# Designing a minibinder for ribosomal protein bL21

The target is bL21, a protein of the large subunit of the bacterial ribosome. The site is a surface of beta strands and neighboring loops, with a mixture of nonpolar side chains, charged groups and exposed backbone.

Target sequence: MYAVVKTGGKQYRVSAGTKIKVEQLPVDVGAEVTLDQVLMIAEDGSVKLGTPLLSGAAVKAKVLSQGRGDKVNIFKMRRRKHYRKSQGHRQNFTELEITGIAG

The binder is a helical protein of 75 residues that meets the site with its first and third helices.

Starting sequence: GLSPEEADELFFARLETIYGYVLRGESRRAKRFTRRIMREVRASPEAESPAYQSRLRMLASVLRQIKEGEAARNQ

Predicted structure:
Amino acid sequence: MYAVVKTGGKQYRVSAGTKIKVEQLPVDVGAEVTLDQVLMIAEDGSVKLGTPLLSGAAVKAKVLSQGRGDKVNIFKMRRRKHYRKSQGHRQNFTELEITGIAG
Amino acid sequence: GLSPEEADELFFARLETIYGYVLRGESRRAKRFTRRIMREVRASPEAESPAYQSRLRMLASVLRQIKEGEAARNQ
């Protein structure tokens, strides 16, 4: 069983056990989240397409970690290497493990 | 050849491509691509395998949903 979910403006193809990094979510590590923007569910012999979303469909996930790019660390390394200032490349993210797909 | 896992990945990537056409309102292109994939699956030496028969059922389901969506929009 397989779903395409949308979160943070991006789409992810997931199954139970899949780990993804998504746009930061304000949820504590270890907590469960529900991704309710499900575009497609594919099973053996069947596909359900959203128009654009499947109503009643949900993907459950557990928050594994919260990550972020700390600009201070990049600036600190400048003393030994060429400094490269890059805004917009560093994104905070939430790592999720998919625990189930319902729809 | 592709491994069974790689072949599945390709097939699901194609489903996502079809769905992209549907979301952009390109129903004619979506139907044409779906039918092309169905022909490829039927022409395969593995066409009688459970995996390929499952793909054919999935593609038929997708084609039906595209046609139903078209009918709804034309009302």

All structures and binding effects described here are computed, not measured. Each variant is built from the working design, meaning the best one so far, and compared with it. Residues belong to the binder unless identified as the target's.

## 1. V41L

Val41, in helix 2, has no lasting contact with the target. What does lengthening it with V41L do?

Predicted binding is essentially unchanged, so valine stays. Leu41 also makes no regular contact, which probably explains why the extra carbon matters so little.

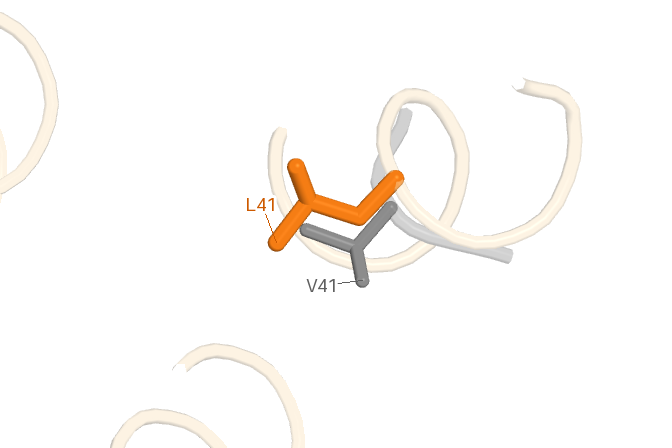
V41L, with the old side chain in gray and the new in orange; target residues, blue in close-ups, are too distant to appear here. Only one of the repeated predictions is pictured each time, with dashes for its possible hydrogen bonds; the text goes by what most predictions agree on, which may be fewer bonds.

## 2. S61G

Ser61, in helix 3, hydrogen-bonds to the backbone of target Val47. What happens when S61G removes the side chain?

The mutation is predicted to be tolerated, with no gain, and is not kept. Gly61 loses the contact, suggesting that this hydrogen bond adds little, perhaps because water can satisfy the same groups.

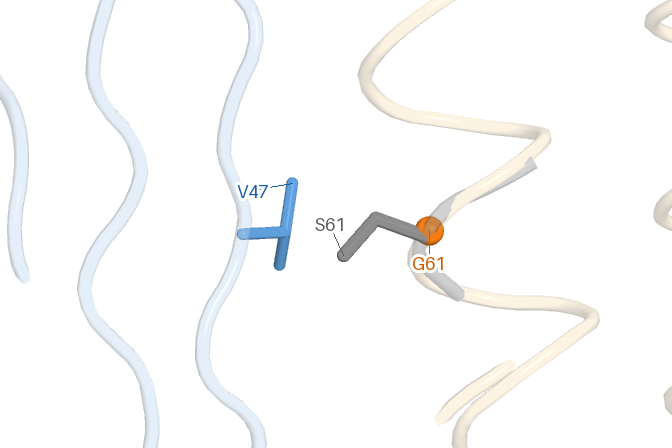
S61G beside target Val47.

## 3. E9H and E16D

In helix 1, Glu9 and Glu16 both form salt bridges with target Arg13, and Glu16 also rests against target Val4. How do E9H and E16D fare together?

Predicted affinity is lower, and both glutamates remain. His9 only grazes target Arg13, while Asp16 just brushes target Tyr2, Val4 and Met40. Losing the salt bridges without gaining packing is the likely cost, though it cannot be divided between the mutations.

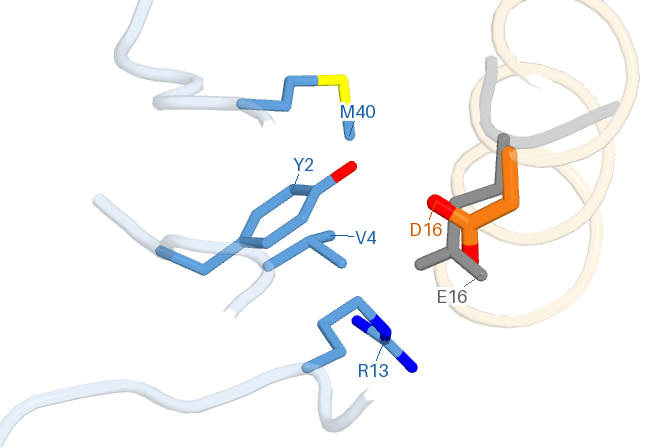
E16D among target Tyr2, Val4, Arg13 and Met40.

## 4. A13S

Ala13, in helix 1, lies just within reach of target Arg13. Does adding a hydroxyl through A13S matter?

The predicted effect is neutral, so alanine is retained. Ser13 touches the arginine just as lightly, and its hydroxyl apparently finds no useful partner.

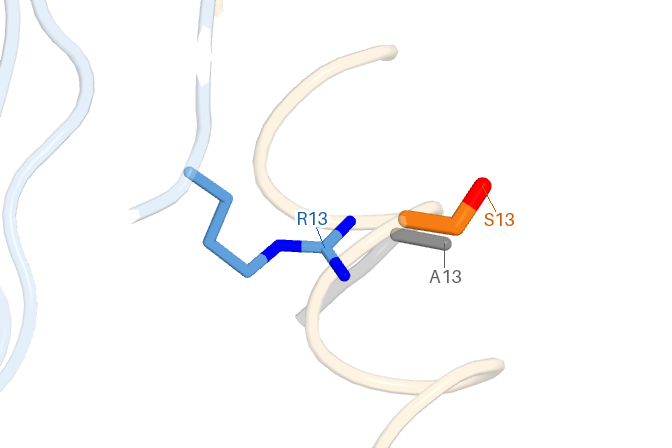
A13S next to target Arg13.

## 5. L23F and M58I

Leu23 in helix 1 leans on target Pro52, and Met58 in helix 3 lies across target Ala42, Gly45, Ser46 and Val47. What follows from L23F and M58I, which keep both positions nonpolar?

Predicted binding is much weaker, and the pair is discarded. The binder can no longer be placed reliably, so its new contacts are unknown. A rigid ring may crowd the proline, or branched isoleucine may fail to follow the surface as flexible methionine does.

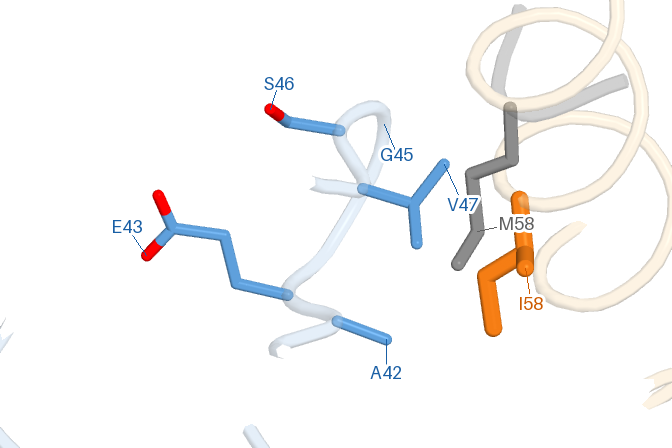
M58I with target Ala42, Glu43, Gly45, Ser46 and Val47.

## 6. M58E and Q65D

Met58 covers the target's turn around Gly45, while Gln65, farther along helix 3, hydrogen-bonds to the backbone of target Val47 and Leu49. What if M58E and Q65D make both acidic?

This is computed to be highly unfavorable, and the working design stands. No dependable binding arrangement emerges. Plausibly, Glu58 brings charge to a spot suited to nonpolar packing, while Asp65 is shorter than glutamine and lacks its side-chain hydrogen-bond donor.

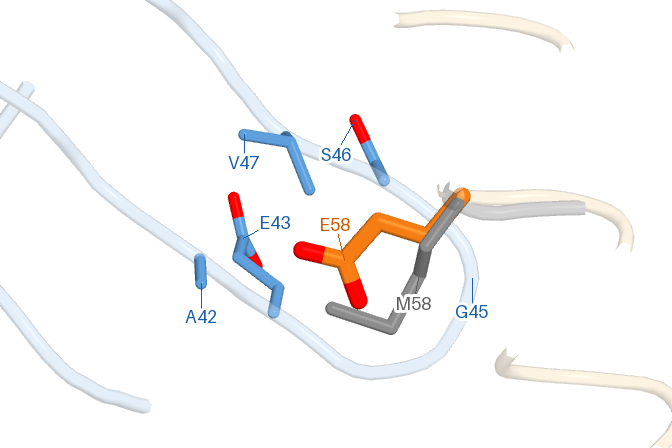
M58E, overlaid on the earlier design's pose, with target Ala42, Glu43, Gly45, Ser46 and Val47.

## 7. A13F and S61M

Ala13 skims target Arg13, and Ser61 bonds to the backbone of target Val47. How does the interface respond when A13F and S61M enlarge both?

The predicted effect is strongly negative, so neither is adopted. The modelled complex is too uncertain to show why. Since both positions accept other small residues, crowding at one or both is a reasonable guess.

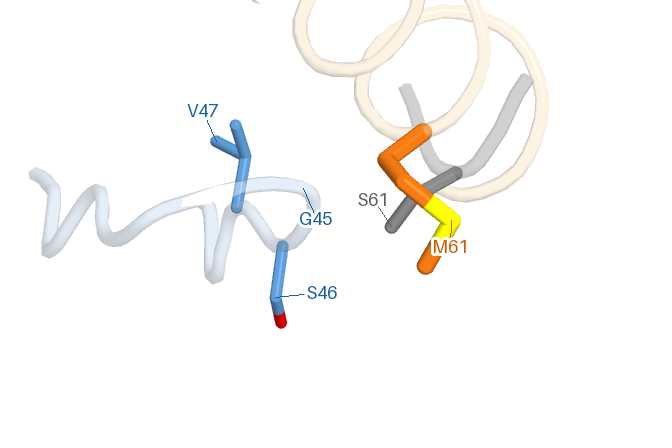
S61M near target Gly45, Ser46 and Val47.

## 8. Y19H

Tyr19, in helix 1, sits against target Leu39, Leu49 and Gly50 and hydrogen-bonds to the backbone of target Leu39, Gly50 and Pro52. What does the smaller ring of Y19H bring?

Predicted binding is much stronger, and Y19H enters the working design. His19 keeps those packing partners and adds target Met40, although it bonds only to the backbone of target Gly50. Binder Leu15 now reaches target Met40 too. The compact ring may let the helix settle more snugly, outweighing the lost hydrogen bonds.

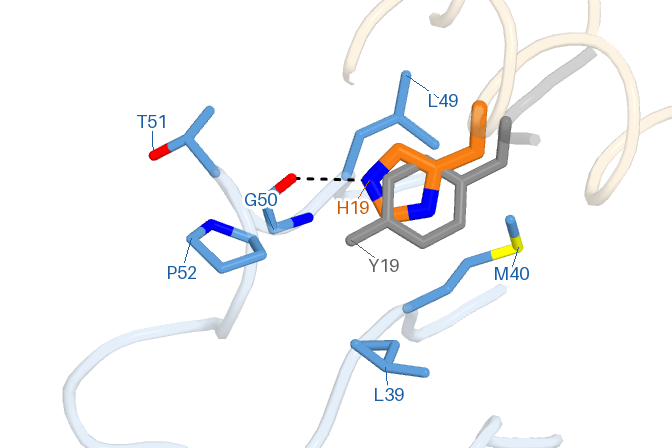
Y19H surrounded by target Leu39, Met40, Leu49, Gly50, Thr51 and Pro52.

## 9. S54N and R73A

In helix 3, Ser54 hydrogen-bonds to target Asp44, whereas Arg73 has no persistent target partner. Do S54N and R73A shift the balance?

Predicted affinity is about the same, and the pair is not carried forward. Asn54 lies against target Asp44 and bonds to the backbone of target Gly45, while Ala73 stays unengaged. Binder Arg57 loses a salt bridge to target Asp44, so gains and losses may cancel.

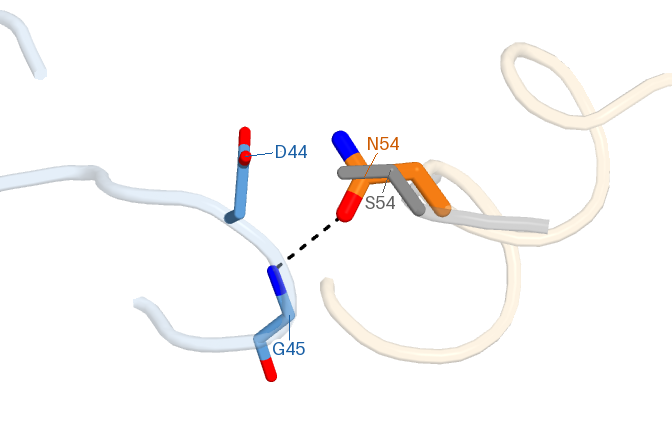
S54N beside target Asp44 and Gly45.

## 10. E9M and E16D

Glu9 and Glu16 still pair with target Arg13, with Glu16 also touching target Val4. What comes of combining E9M with E16D?

The combination is predicted to be damaging and is dropped. Met9 finds no stable contact, and Asp16 scarcely reaches target Val4 and Met40. As in variant 3, nothing substantial replaces the salt bridges. The short aspartate is a shared suspect, but neither variant tests it alone.

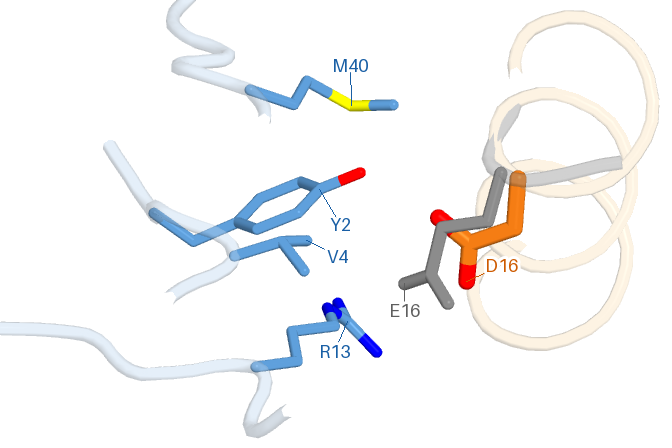
E16D with target Tyr2, Val4, Arg13 and Met40.

## 11. E16M and R73A

Glu16 contacts both target Val4 and Arg13, while Arg73 remains outside the interface. How does removing both charges with E16M and R73A turn out?

Predicted affinity is higher, and both mutations join the working design. Met16 keeps the contact with target Val4, and binder Asp8 now pairs with target Arg13. Phe12 gains packing against target Val4, as does Ser61 against target Ser46.

Ala73 has no regular target contact, so E16M is the likelier contributor, although it is not isolated. Methionine may suit the nonpolar valine better while another acid serves the arginine.

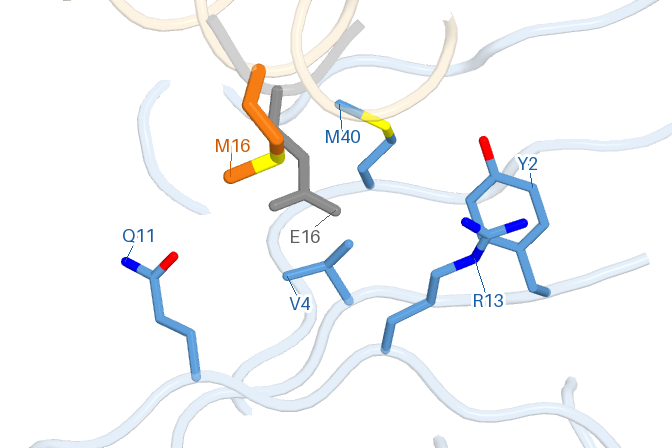
E16M among target Tyr2, Val4, Gln11, Arg13 and Met40.

## 12. L23Y and S54N

Leu23 now rests on target Thr51 and Pro52, and Ser54 bonds to target Asp44. What is the effect of L23Y with S54N?

Predicted binding is weaker, so leucine and serine stay. Tyr23 holds only target Pro52, while Asn54 engages target Asp44 and Gly45. Despite new polar contacts elsewhere, His19 loses its packing with target Met40, and Met58 with target Glu43. Because S54N is tolerated in variant 9, suspicion leans toward the bulky tyrosine.

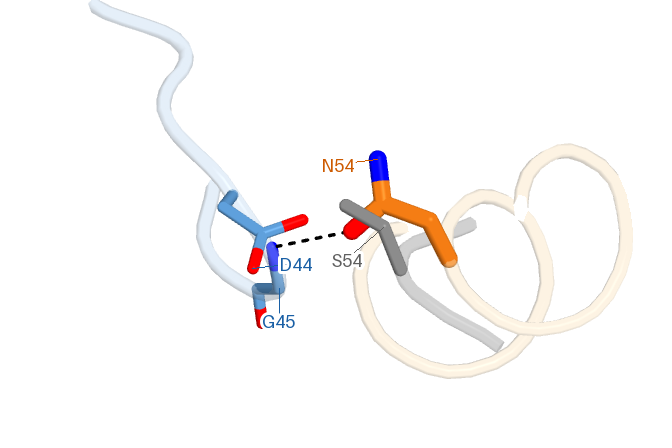
S54N with target Asp44 and Gly45.

## 13. M16E and H19Y

Met16 touches target Val4, and His19 nestles among target Leu39, Met40 and Leu49. What happens when M16E and H19Y restore the starting residues?

The change is computed to be very unfavorable and is rejected. Glu16 regains its salt bridge and Tyr19 its backbone hydrogen bonds, but Phe12 loses target Val4, Leu15 loses target Met40, and Asp8 parts from target Arg13. Close packing seems more valuable here than extra polar contacts. Ala73 is still present, so it cannot sustain the gains by itself.

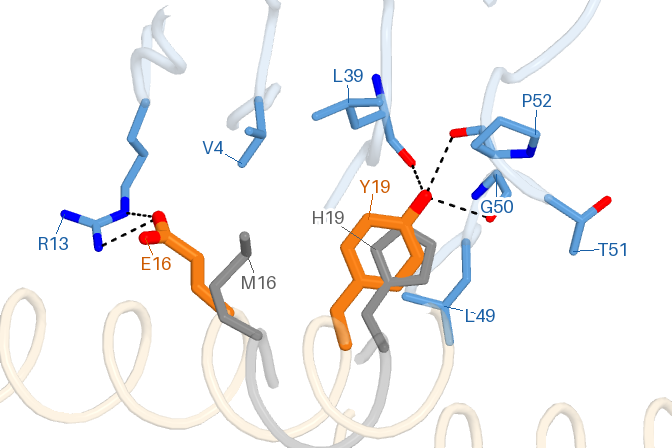
H19Y and M16E with target Val4, Arg13, Leu39 and Leu49 through Pro52.

## 14. D8Y and R57S

Asp8 in helix 1 pairs with target Arg13. Arg57 in helix 3 pairs with target Asp44 and lies against target Gly45. Where do D8Y and R57S lead?

Predicted affinity is far lower, and both charged residues are retained. Tyr8 meets target Tyr2 and Ser57 still touches target Gly45, but both salt bridges disappear. Binder Glu9 takes up target Arg13 and Phe12 gains packing, apparently without making up the loss. Either mutation could be responsible.

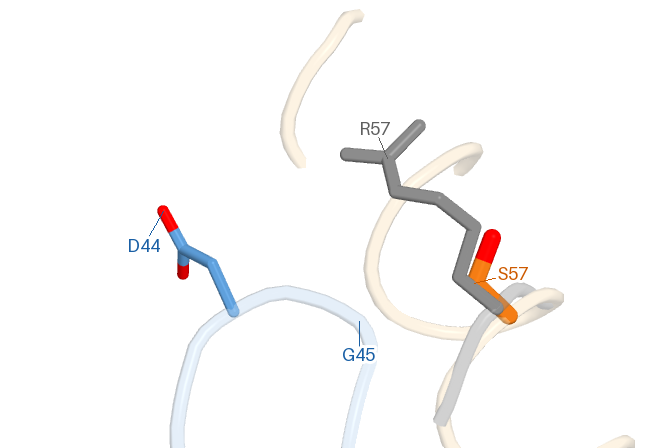
R57S near target Asp44 and Gly45.

## 15. D8V and F12Q

One helical turn from Asp8 and its salt bridge with target Arg13, Phe12 covers target Tyr2, Val4 and Arg13. How do D8V and F12Q compare?

Their predicted effect is sharply negative, leaving the working design as it is. Val8 makes no lasting contact, and Gln12 keeps target Tyr2 and Arg13 but loses target Val4. The missing charge pair, the missing aromatic surface or both could account for this.

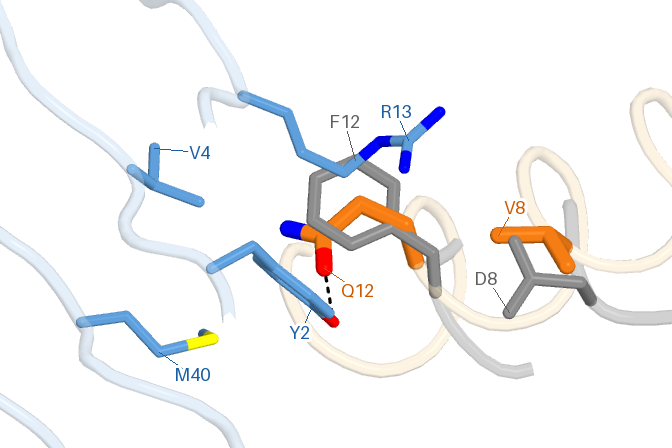
F12Q and D8V with target Tyr2, Val4, Arg13 and Met40.

## 16. V41L

Val41 in helix 2 still has no target partner. Does V41L behave differently now that helix 1 has changed?

Again it is predicted to be tolerated without benefit, and valine stays. Leu41 remains off the interface, and the contacts that shift elsewhere seem to balance out.

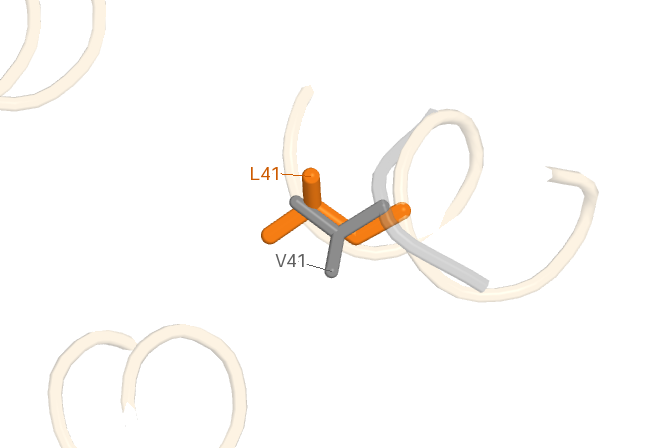
V41L, with no target residue near enough to be shown.

## 17. V62L

Val62, in helix 3, presses against target Val47. What does the longer side chain of V62L do here?

Predicted binding is weaker, so the mutation is set aside. Leu62 contacts target Leu49 instead, while Met58 loses its packing with target Glu43, and Ser61 with target Ser46. Valine probably fits the available space better.

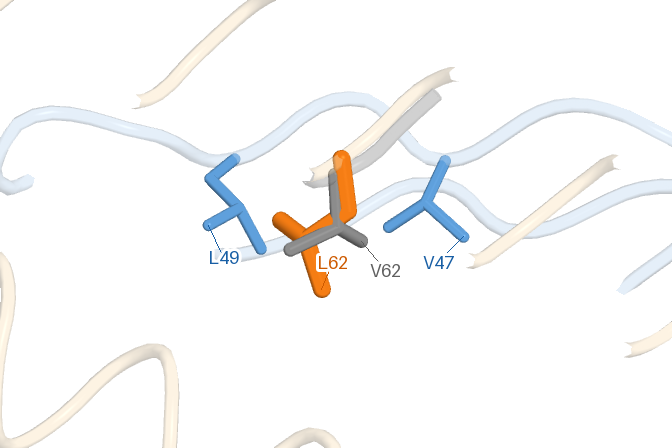
V62L beside target Val47 and Leu49.

## 18. H19N

His19 fits against target Leu39, Met40 and Leu49 and bonds to the backbone of target Gly50. How does H19N, smaller but still polar, perform?

It is predicted to be severely damaging, and histidine is kept. Asn19 retains only target Leu49, and Asp8 loses its salt bridge, although Met16 gains contact with target Met40. Taken with the tyrosine results, this suggests that the position suits a ring of intermediate size.

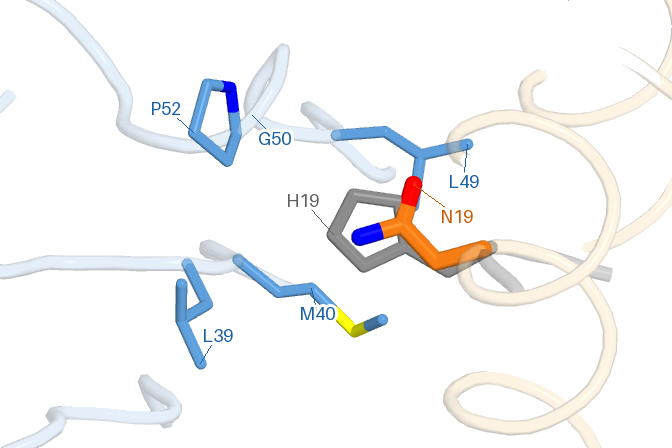
H19N among target Leu39, Met40, Leu49, Gly50 and Pro52.

## The final design and what the target wants

The best design is variant 11, which carries E16M, Y19H and R73A. Its predicted binding is much stronger than that of the starting design, and its interface is modelled with confidence.

Final sequence: GLSPEEADELFFARLMTIHGYVLRGESRRAKRFTRRIMREVRASPEAESPAYQSRLRMLASVLRQIKEGEAAANQ

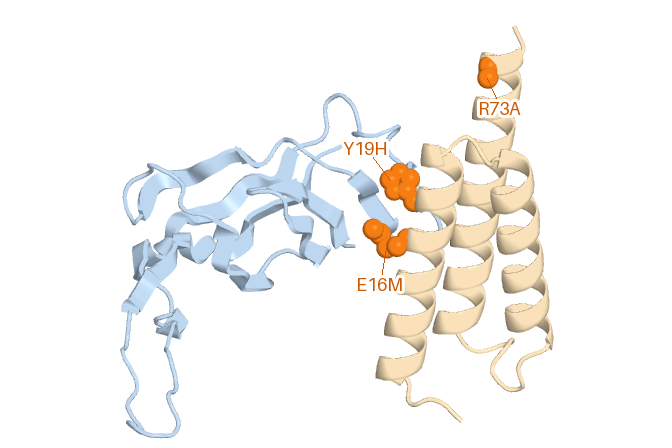
The final complex, with the target in pale blue, the binder in pale orange and side chains that differ from the start as orange spheres.

On helix 1, the predictions most clearly favor histidine at position 19, where it packs among target Leu39, Met40 and Leu49 and bonds to the backbone of target Gly50. They also favor a nonpolar face, with Phe12 and Met16 over target Val4, Leu15 on target Met40 and Leu23 on target Thr51 and Pro52, flanked by Asp8 as a partner for target Arg13.

On helix 3, they favor flexible Met58 and compact Val62 against target Val47, positive Arg57 opposite target Asp44, and the amide of Gln65 along the target backbone. Apart from positions 19 and 62, these preferences rest on paired mutations or modelled contacts alone.

Modest changes at positions 13, 41 and 61 appear tolerated. The predictions argue against tyrosine or asparagine at 19 and leucine at 62 and, less directly, against aspartate at 16, aromatic rings at 23, branching or charge at 58, bulk at 13 and 61 together, and removing salt bridges with nothing adequate in their place.